# Interface variants of a nanobody against a response regulator receiver domain

The target is a response regulator receiver domain-containing protein from Alphaproteobacteria.

Target sequence: MTDQPLITIVDDDAGIRSSLDGLVRSLGYRVALFDSAEGFLESQAASECDCVVSDVQMPGGMTGIELISALKATGRTVPIILISAFTGQDARAEAQKAGAYCALRKPFDGEDLVTCIERALTD

Starting nanobody, numbered sequentially: EVQLVESGGGLVQPGRSLTLSCAASGFLDSFPLIGWYRQAPGKQRELVAAIVHGKPVHADSVKGRFTISRDNAKNSIYLQMNSLRPEDTALYYCAAILKSDLVPSYWGQGTQVTVSS

Predicted starting complex, target first:
């Protein structure tokens, strides 16, 4: 039986992936790391993960907002947390409209991400 | 305003092949995602394969057996399904996301693929 939730982290920045990997594992969760939304979508984690933390802007590829749309089309209710250097309310409003569970502006407090993840996992 | 028209479904024996087609009413490059989802009886809909920003993506369950492709001149995408298995039996939908929409907004009516031994 899977004892711990699987949290997927999607971000093209290796430093951010490493920092979030450490933070999320320190909470006792399993982590899967991807440098692109496309890589995540092609993986087994796409069908197994319990929560996704995704950057919005990933140059050359699918955005985190587009990733929400692709996952919602499957009918799964996997919560998705977006992180980004949001500029103005347009990007934040678009994240909420797309159905992001949380939207966090960089730089964000790790405690805020932890709160988002823990709430997402309890519904 | 976007219309998606699927064709190519049918009844086939295990191990055989089918090609699905989806014709779109607009330029394929207008869609951050255009591709194929499927829903088997009693299961949740799942992504099968898509063209994402011009690049093919295939779900793990069909990798190596299904190939998505596109023909920009006909504004069409295709799904070549090889080595079909009974678990591939499903209603297959063409779906697209527009840049201005943040959720899949356009769906075809679906084409049934049935793989029976």
């Amino acid at each position: 039986m899977t004892d711990q939730p699987l949290i997927t982290i999607v971000d093209d920045d290796a430093g951010i992936r490493s920092s979030l990997d450490g933070l999320v594992r320190s909470l006792g969760y399993r982590v899967a790391l991807f440098d692109s939304a496309e890589g995540f979508l092609e993986s087994q984690a796409a069908s197994e993960c319990d929560c996704v933390v995704s950057d919005v802007q990933m140059p050359g590829g699918m955005t985190g907002i587009e990733l929400i749309s692709a996952l919602k089309a499957t009918g799964r209710t996997v919560p998705i947390i977006l992180i980004s250097a949001f500029t103005g309310q347009d990007a934040r409003a678009e994240a909420q409209k797309a159905g992001a569970y949380c939207a966090l502006r960089k730089p964000f407090d790790g405690e805020d991400l932890v709160t988002c993840i823990e709430r997402a996992l309890t519904d | 305003e976007v219309q998606l028209v699927e064709s190519g479904g049918g009844l086939v024996q295990p191990g055989r092949s089918l090609t699905l087609s989806c014709a779109a009413s607009g330029f394929l490059d207008s869609f951050p995602l255009i591709g194929w989802y499927r829903q088997a009886p009693g299961k949740q809909r799942e992504l099968v394969a898509a063209i994402v920003h011009g690049k093919p993506v295939h779900a793990d369950s069909v990798k190596g057996r299904f190939t998505i492709s596109r023909d920009n001149a006909k504004n069409s995408i295709y799904l070549q399904m090889n080595s079909l298995r009974p678990e591939d039996t499903a209603l297959y939908y063409c779906a697209a996301i527009l840049k201005s929409d943040l959720v899949p907004s356009y769906w075809g009516q679906g084409t049934q693929v049935t793989v029976s031994s």

All structures and binding changes described here are computational predictions, not experimental observations.

## CDR2 and CDR1

The first mutant, Pro56His, replaces a CDR2 proline that only grazes target Glu42. Predicted affinity falls, and the starting design remains the current lead. No reliable binding mode emerges, so contacts cannot explain the loss.

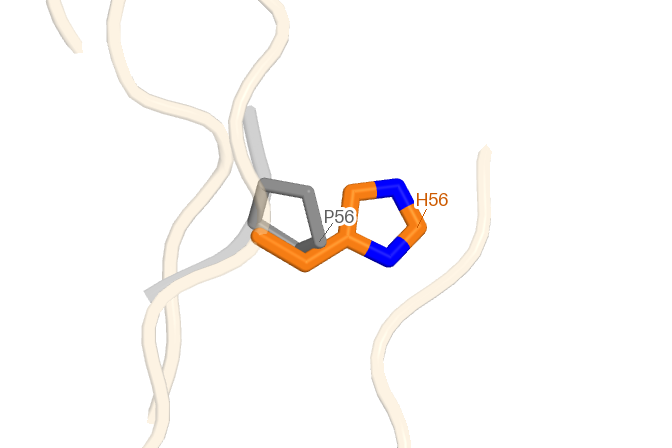
Pro56His, with no target residue near enough to draw; close-ups show old side chains in gray, new ones in orange and target residues in blue. The close-ups each come from a single predicted structure, whose polar contacts are dashed; a bond that most other predictions lack is treated as absent in the text.

His58Gly alters a CDR2 residue whose backbone hydrogen-bonds to target Glu42. The result is a predicted loss, with no dependable model of the complex. Glycine could make the same backbone bond, but its flexibility may loosen this segment.

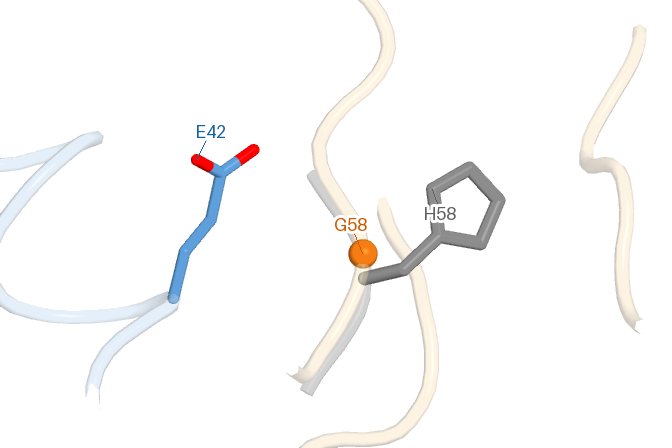
His58Gly beside target Glu42.

In CDR1, Pro32Phe replaces a proline resting against target Glu66. Predicted affinity rises sharply, and this mutant becomes the current lead. Phe32 touches target Met62 as well as Glu66, while binder Gln44 gains a hydrogen bond to target Arg76 and CDR2 gives up some packing. The benefit may come from relieving proline's backbone constraint as much as from adding a ring.

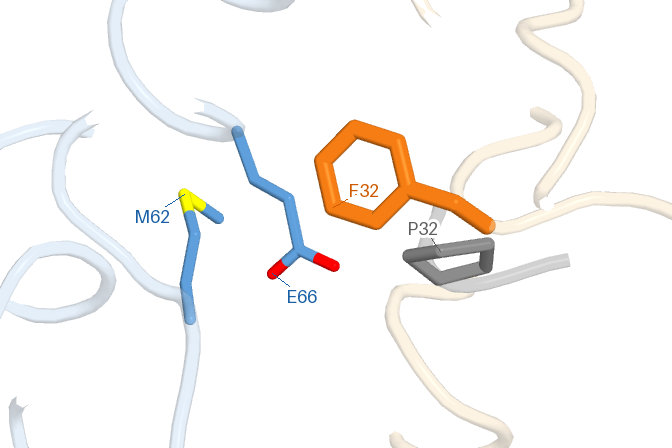
Pro32Phe with target Met62 and Glu66.

His58Tyr puts a larger ring on the residue whose backbone bonds to target Glu42. A large predicted loss follows, and the binder cannot be placed with confidence. Since glycine also loses ground, histidine's particular size or polarity may help position the backbone.

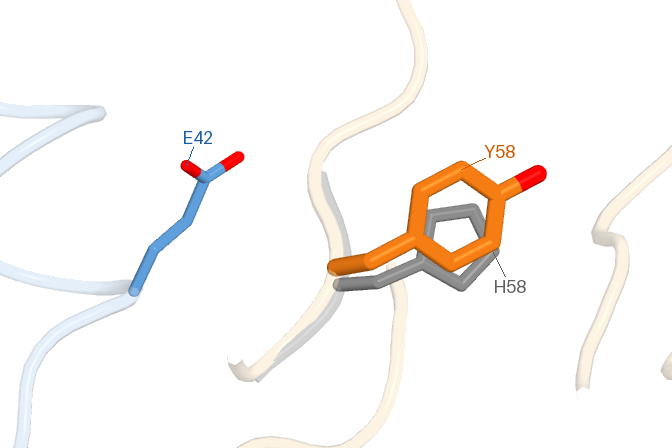
His58Tyr beside target Glu42.

Phe32Arg exchanges the ring lying against target Met62 and Glu66 for a positive charge. Predicted affinity drops steeply, leaving no trustworthy pose. Although pairing with Glu66 looks plausible, a long charged side chain may be hard to accommodate beside the nonpolar methionine.

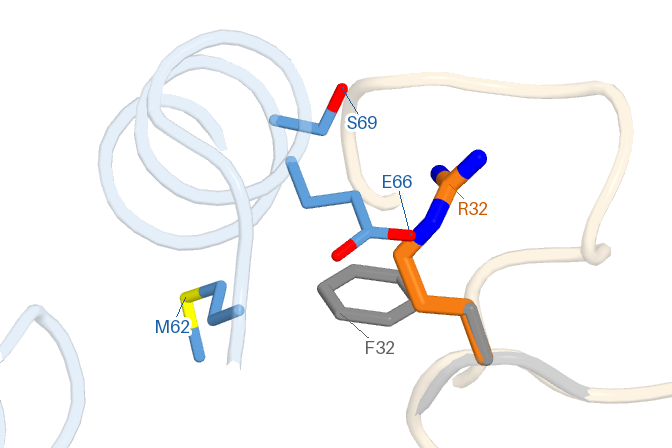
Phe32Arg laid onto the earlier design's pose, with target Met62, Glu66 and Ser69.

Leu33Tyr enlarges a CDR1 residue that just brushes target Ala70. This brings a predicted loss. Tyr33 packs against target Met62 and Ala70, and binder Leu47 reaches target Leu41, so the added contacts do not account for the outcome.

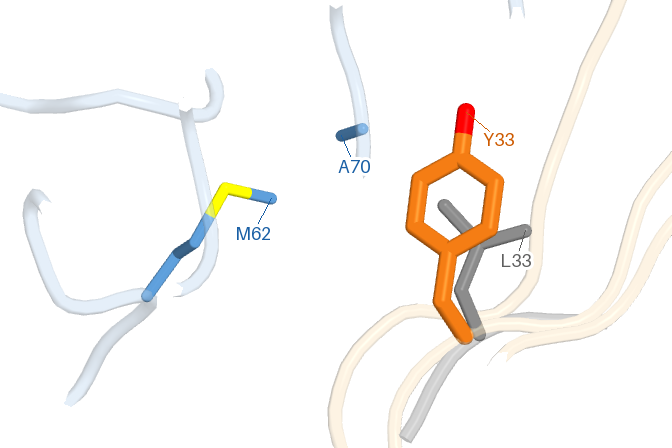
Leu33Tyr with target Met62 and Ala70.

## CDR3 and the other loops along the target helices

Ser105Ile changes a CDR3 serine that has no persistent target contact. Predicted affinity rises, and the edit joins the current lead. Ile105 lies against target Lys72 and Ala73, probably covering the lysine's hydrocarbon stem and the alanine's methyl group. This apparently outweighs a lost hydrogen bond from binder Lys55 to the backbone of target Gly60.

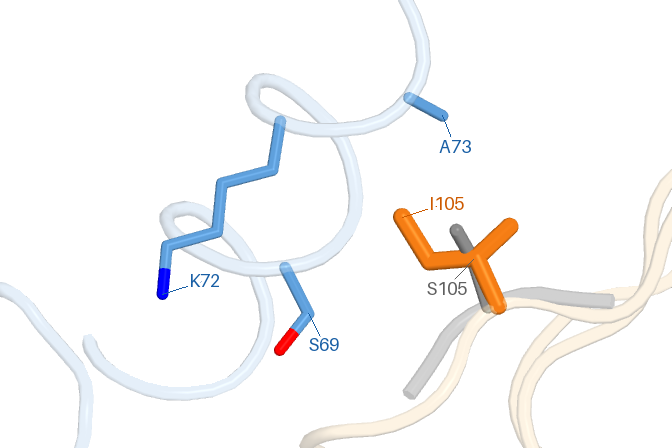
Ser105Ile with target Ser69, Lys72 and Ala73.

Phe32Ser removes the ring that contacts target Met62 and Glu66. Predicted affinity is essentially unchanged, and the current lead keeps Phe32. Serine touches only Glu66, while the bond from binder Lys55 to target Gly60 returns. The ring thus seems dispensable here, either because that bond compensates or because replacing proline is what matters most.

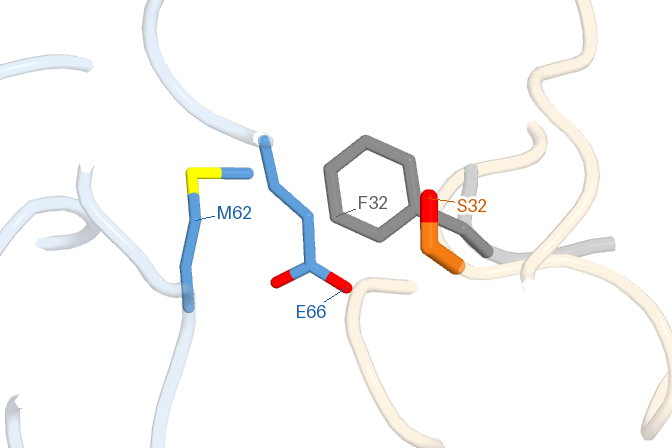
Phe32Ser with target Met62 and Glu66.

Val57Ile/Lys99Arg alters both a CDR2 valine packed against target Glu38 and Glu42 and a CDR3 lysine with no lasting target contact. The pair yields a predicted gain, and both edits are carried forward. Ile57 keeps the valine's contacts and extends to target Leu41, whereas Arg99 still finds no stable partner. Added hydrophobic packing is a plausible cause, but neither edit is tested alone.

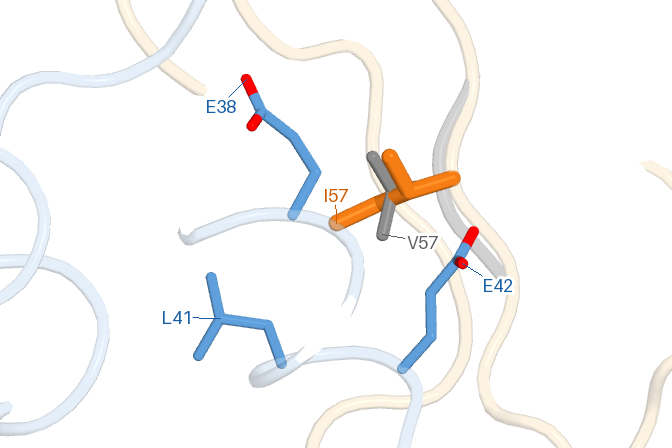
Val57Ile with target Glu38, Leu41 and Glu42.

Ala59His/Ile105Met changes a CDR2 alanine that skims target Glu42, together with the isoleucine on target Lys72 and Ala73. Predicted affinity falls. His59 now packs against Glu42, but Met105 retains only Ala73, and binder Arg45 loses its hydrogen bond to that alanine's backbone. This mutant alone cannot apportion the loss between its edits.

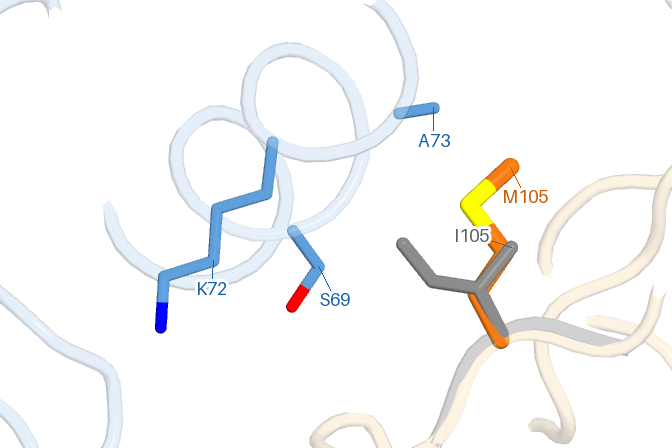
Ile105Met with target Ser69, Lys72 and Ala73.

## CDR1, CDR2 and the adjoining framework

Ile57His places a polar ring where isoleucine meets target Glu38, Leu41 and Glu42. The predicted loss is large. His57 makes only glancing contact with Leu41 and Glu42, and the binder shifts. Its framework Tyr37 moves a hydrogen bond from the backbone of target Ala70 to that of Ala73, and its Arg45 lets go of target Ala73 and Thr74. A flat ring probably cannot fill the space that suits a branched aliphatic group.

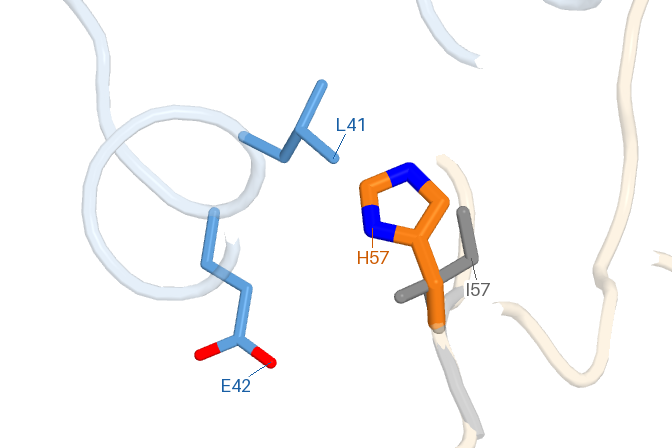
Ile57His with target Leu41 and Glu42, the old binder laid onto the new pose.

Leu33Phe substitutes an aromatic ring for the leucine lightly touching target Ala70. Predicted affinity falls markedly. Phe33 reaches target Ala73, but binder Tyr37 and Arg45 lose their hydrogen bonds to the target backbone. Taken with the tyrosine mutant, this suggests that aromatic bulk fits poorly here even when it finds new contacts.

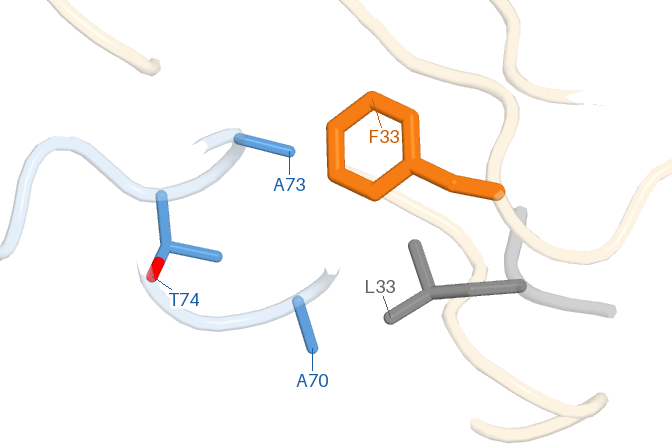
Leu33Phe with target Ala70, Ala73 and Thr74.

With Ile57Asn, a small amide replaces the side chain spanning target Glu38, Leu41 and Glu42. A large predicted loss results, and the binding geometry is uncertain. As with histidine, a polar group is probably a poor partner for the target's leucine.

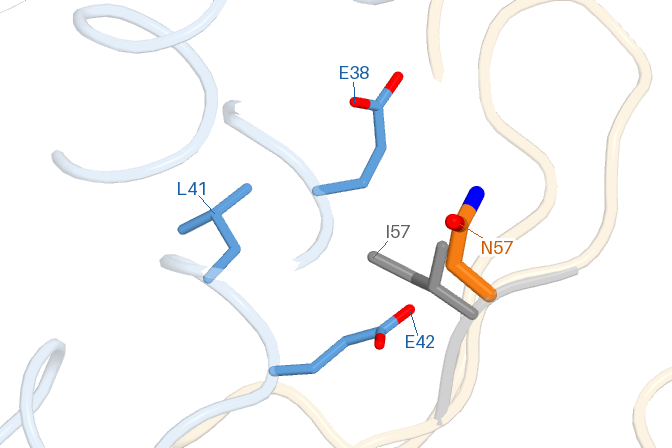
Ile57Asn with target Glu38, Leu41 and Glu42.

Phe32Asn puts the same amide in place of the ring on target Met62 and Glu66. Predicted affinity declines sharply. Asn32 hydrogen-bonds to Glu66 but loses Met62, and binder Ile57 parts from target Leu41. Because serine is tolerated without touching Met62, that missing contact is an insufficient explanation. The amide may instead impose a geometry that disturbs packing elsewhere.

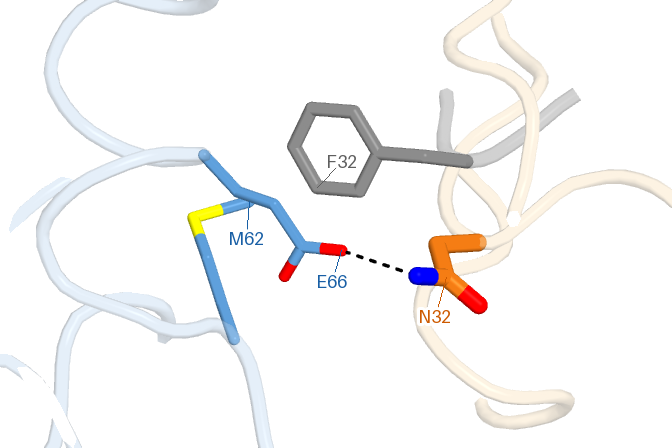
Phe32Asn with target Met62 and Glu66.

## The CDR3 and CDR2 sides of the interface

Ile105Met, now on its own, replaces the isoleucine against target Lys72 and Ala73. It produces a large predicted loss. Methionine touches only Ala73, and the binder shifts, rearranging its Tyr37 and Arg45 contacts as in Ile57His. Isoleucine's branched shape therefore seems to matter beyond its hydrophobicity. The milder loss of the earlier double mutant suggests that His59 partly cushions this edit.

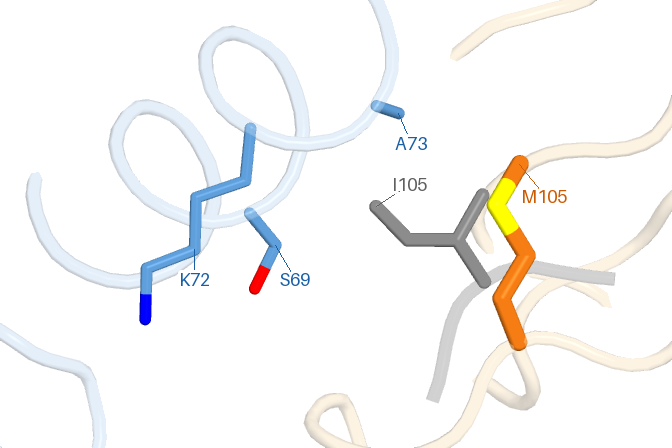
Ile105Met with target Ser69, Lys72 and Ala73.

Leu102Tyr alters a CDR3 leucine that sits against target Ile65 and Glu66 and bonds through its backbone to target Ser69. Predicted affinity holds roughly steady, so the current lead retains leucine. Tyr102 keeps the Ile65 and Ser69 contacts, trades Glu66 for target Glu94 and Ala98, and hydrogen-bonds to Glu94. These exchanges appear to balance.

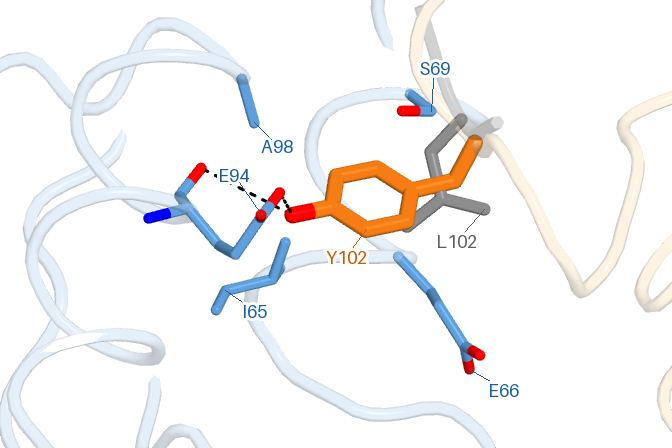
Leu102Tyr with target Ile65, Glu66, Ser69, Glu94 and Ala98.

Ile105Glu introduces a negative charge where isoleucine covers target Lys72 and Ala73. Predicted affinity falls steeply. Glu105 contacts only Ala73 and forms no salt bridge with the lysine, which suggests that this patch serves mainly as a nonpolar packing surface.

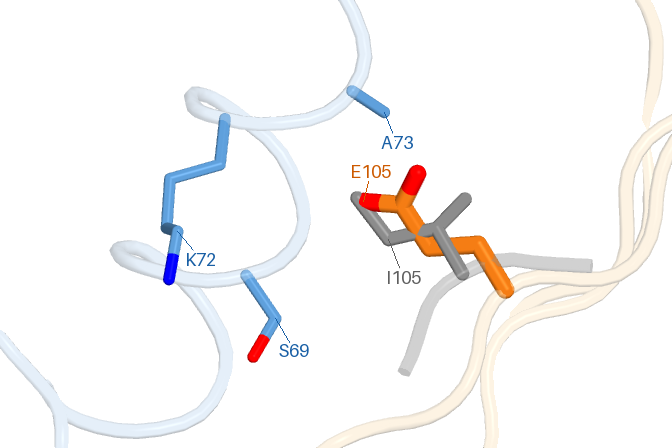
Ile105Glu with target Ser69, Lys72 and Ala73.

Ile57Lys brings a positive charge to the position touching target Glu38, Leu41 and Glu42. The outcome is a large predicted loss, without a well-defined complex. Any attraction to the glutamates presumably fails to replace isoleucine's compact fit.

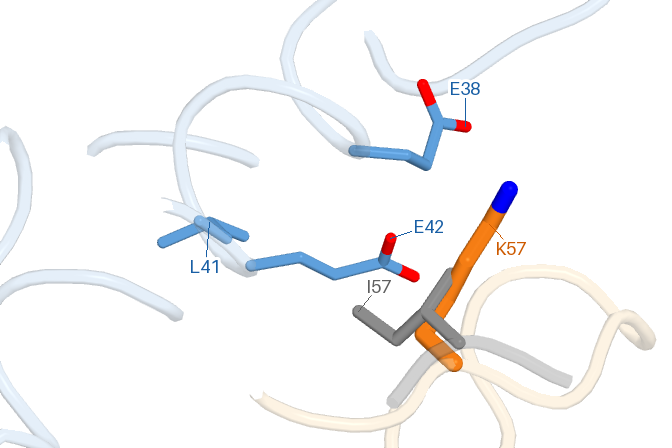
Ile57Lys with target Glu38, Leu41 and Glu42.

## The interface as a whole

The best design overall is Pro32Phe/Val57Ile/Lys99Arg/Ser105Ile, which shows a large predicted gain over the start and a confidently modelled interface.

Its sequence: EVQLVESGGGLVQPGRSLTLSCAASGFLDSFFLIGWYRQAPGKQRELVAAIVHGKPIHADSVKGRFTISRDNAKNSIYLQMNSLRPEDTALYYCAAILRSDLVPIYWGQGTQVTVSS

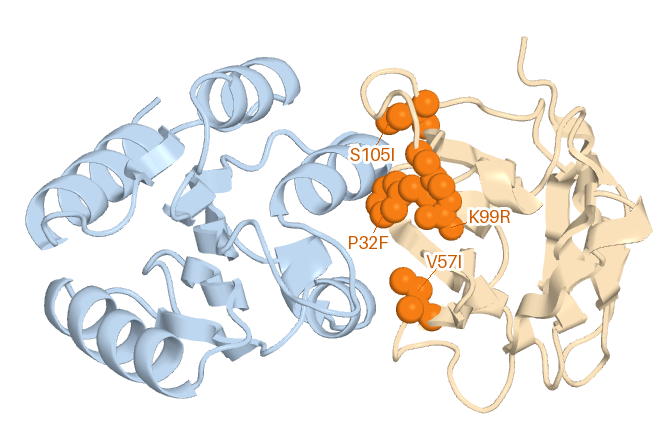
The final complex, with the target in pale blue, the binder in pale orange and side chains that differ from the start as orange spheres.

The predictions favor branched, nonpolar side chains on the target's helices: binder Ile57 against Glu38, Leu41 and Glu42, and binder Ile105 against Lys72 and Ala73. At binder position 32, facing target Met62 and Glu66, they favor phenylalanine or serine over proline, asparagine or arginine. Position 102 accepts leucine or tyrosine, both of which keep the backbone bond to target Ser69.

They also favor retaining binder Leu33, Pro56 and His58, along with the hydrogen bonds from framework Tyr37 and Arg45 to the backbone of target Ala70 and Ala73, respectively. The edits to avoid are aromatic rings at position 33, polar or charged groups at 57, and methionine or glutamate at 105. At positions 32, 57 and 105, placing an opposite charge beside a charged target residue brings a large predicted loss, so side-chain fit appears to be the better guide on this surface.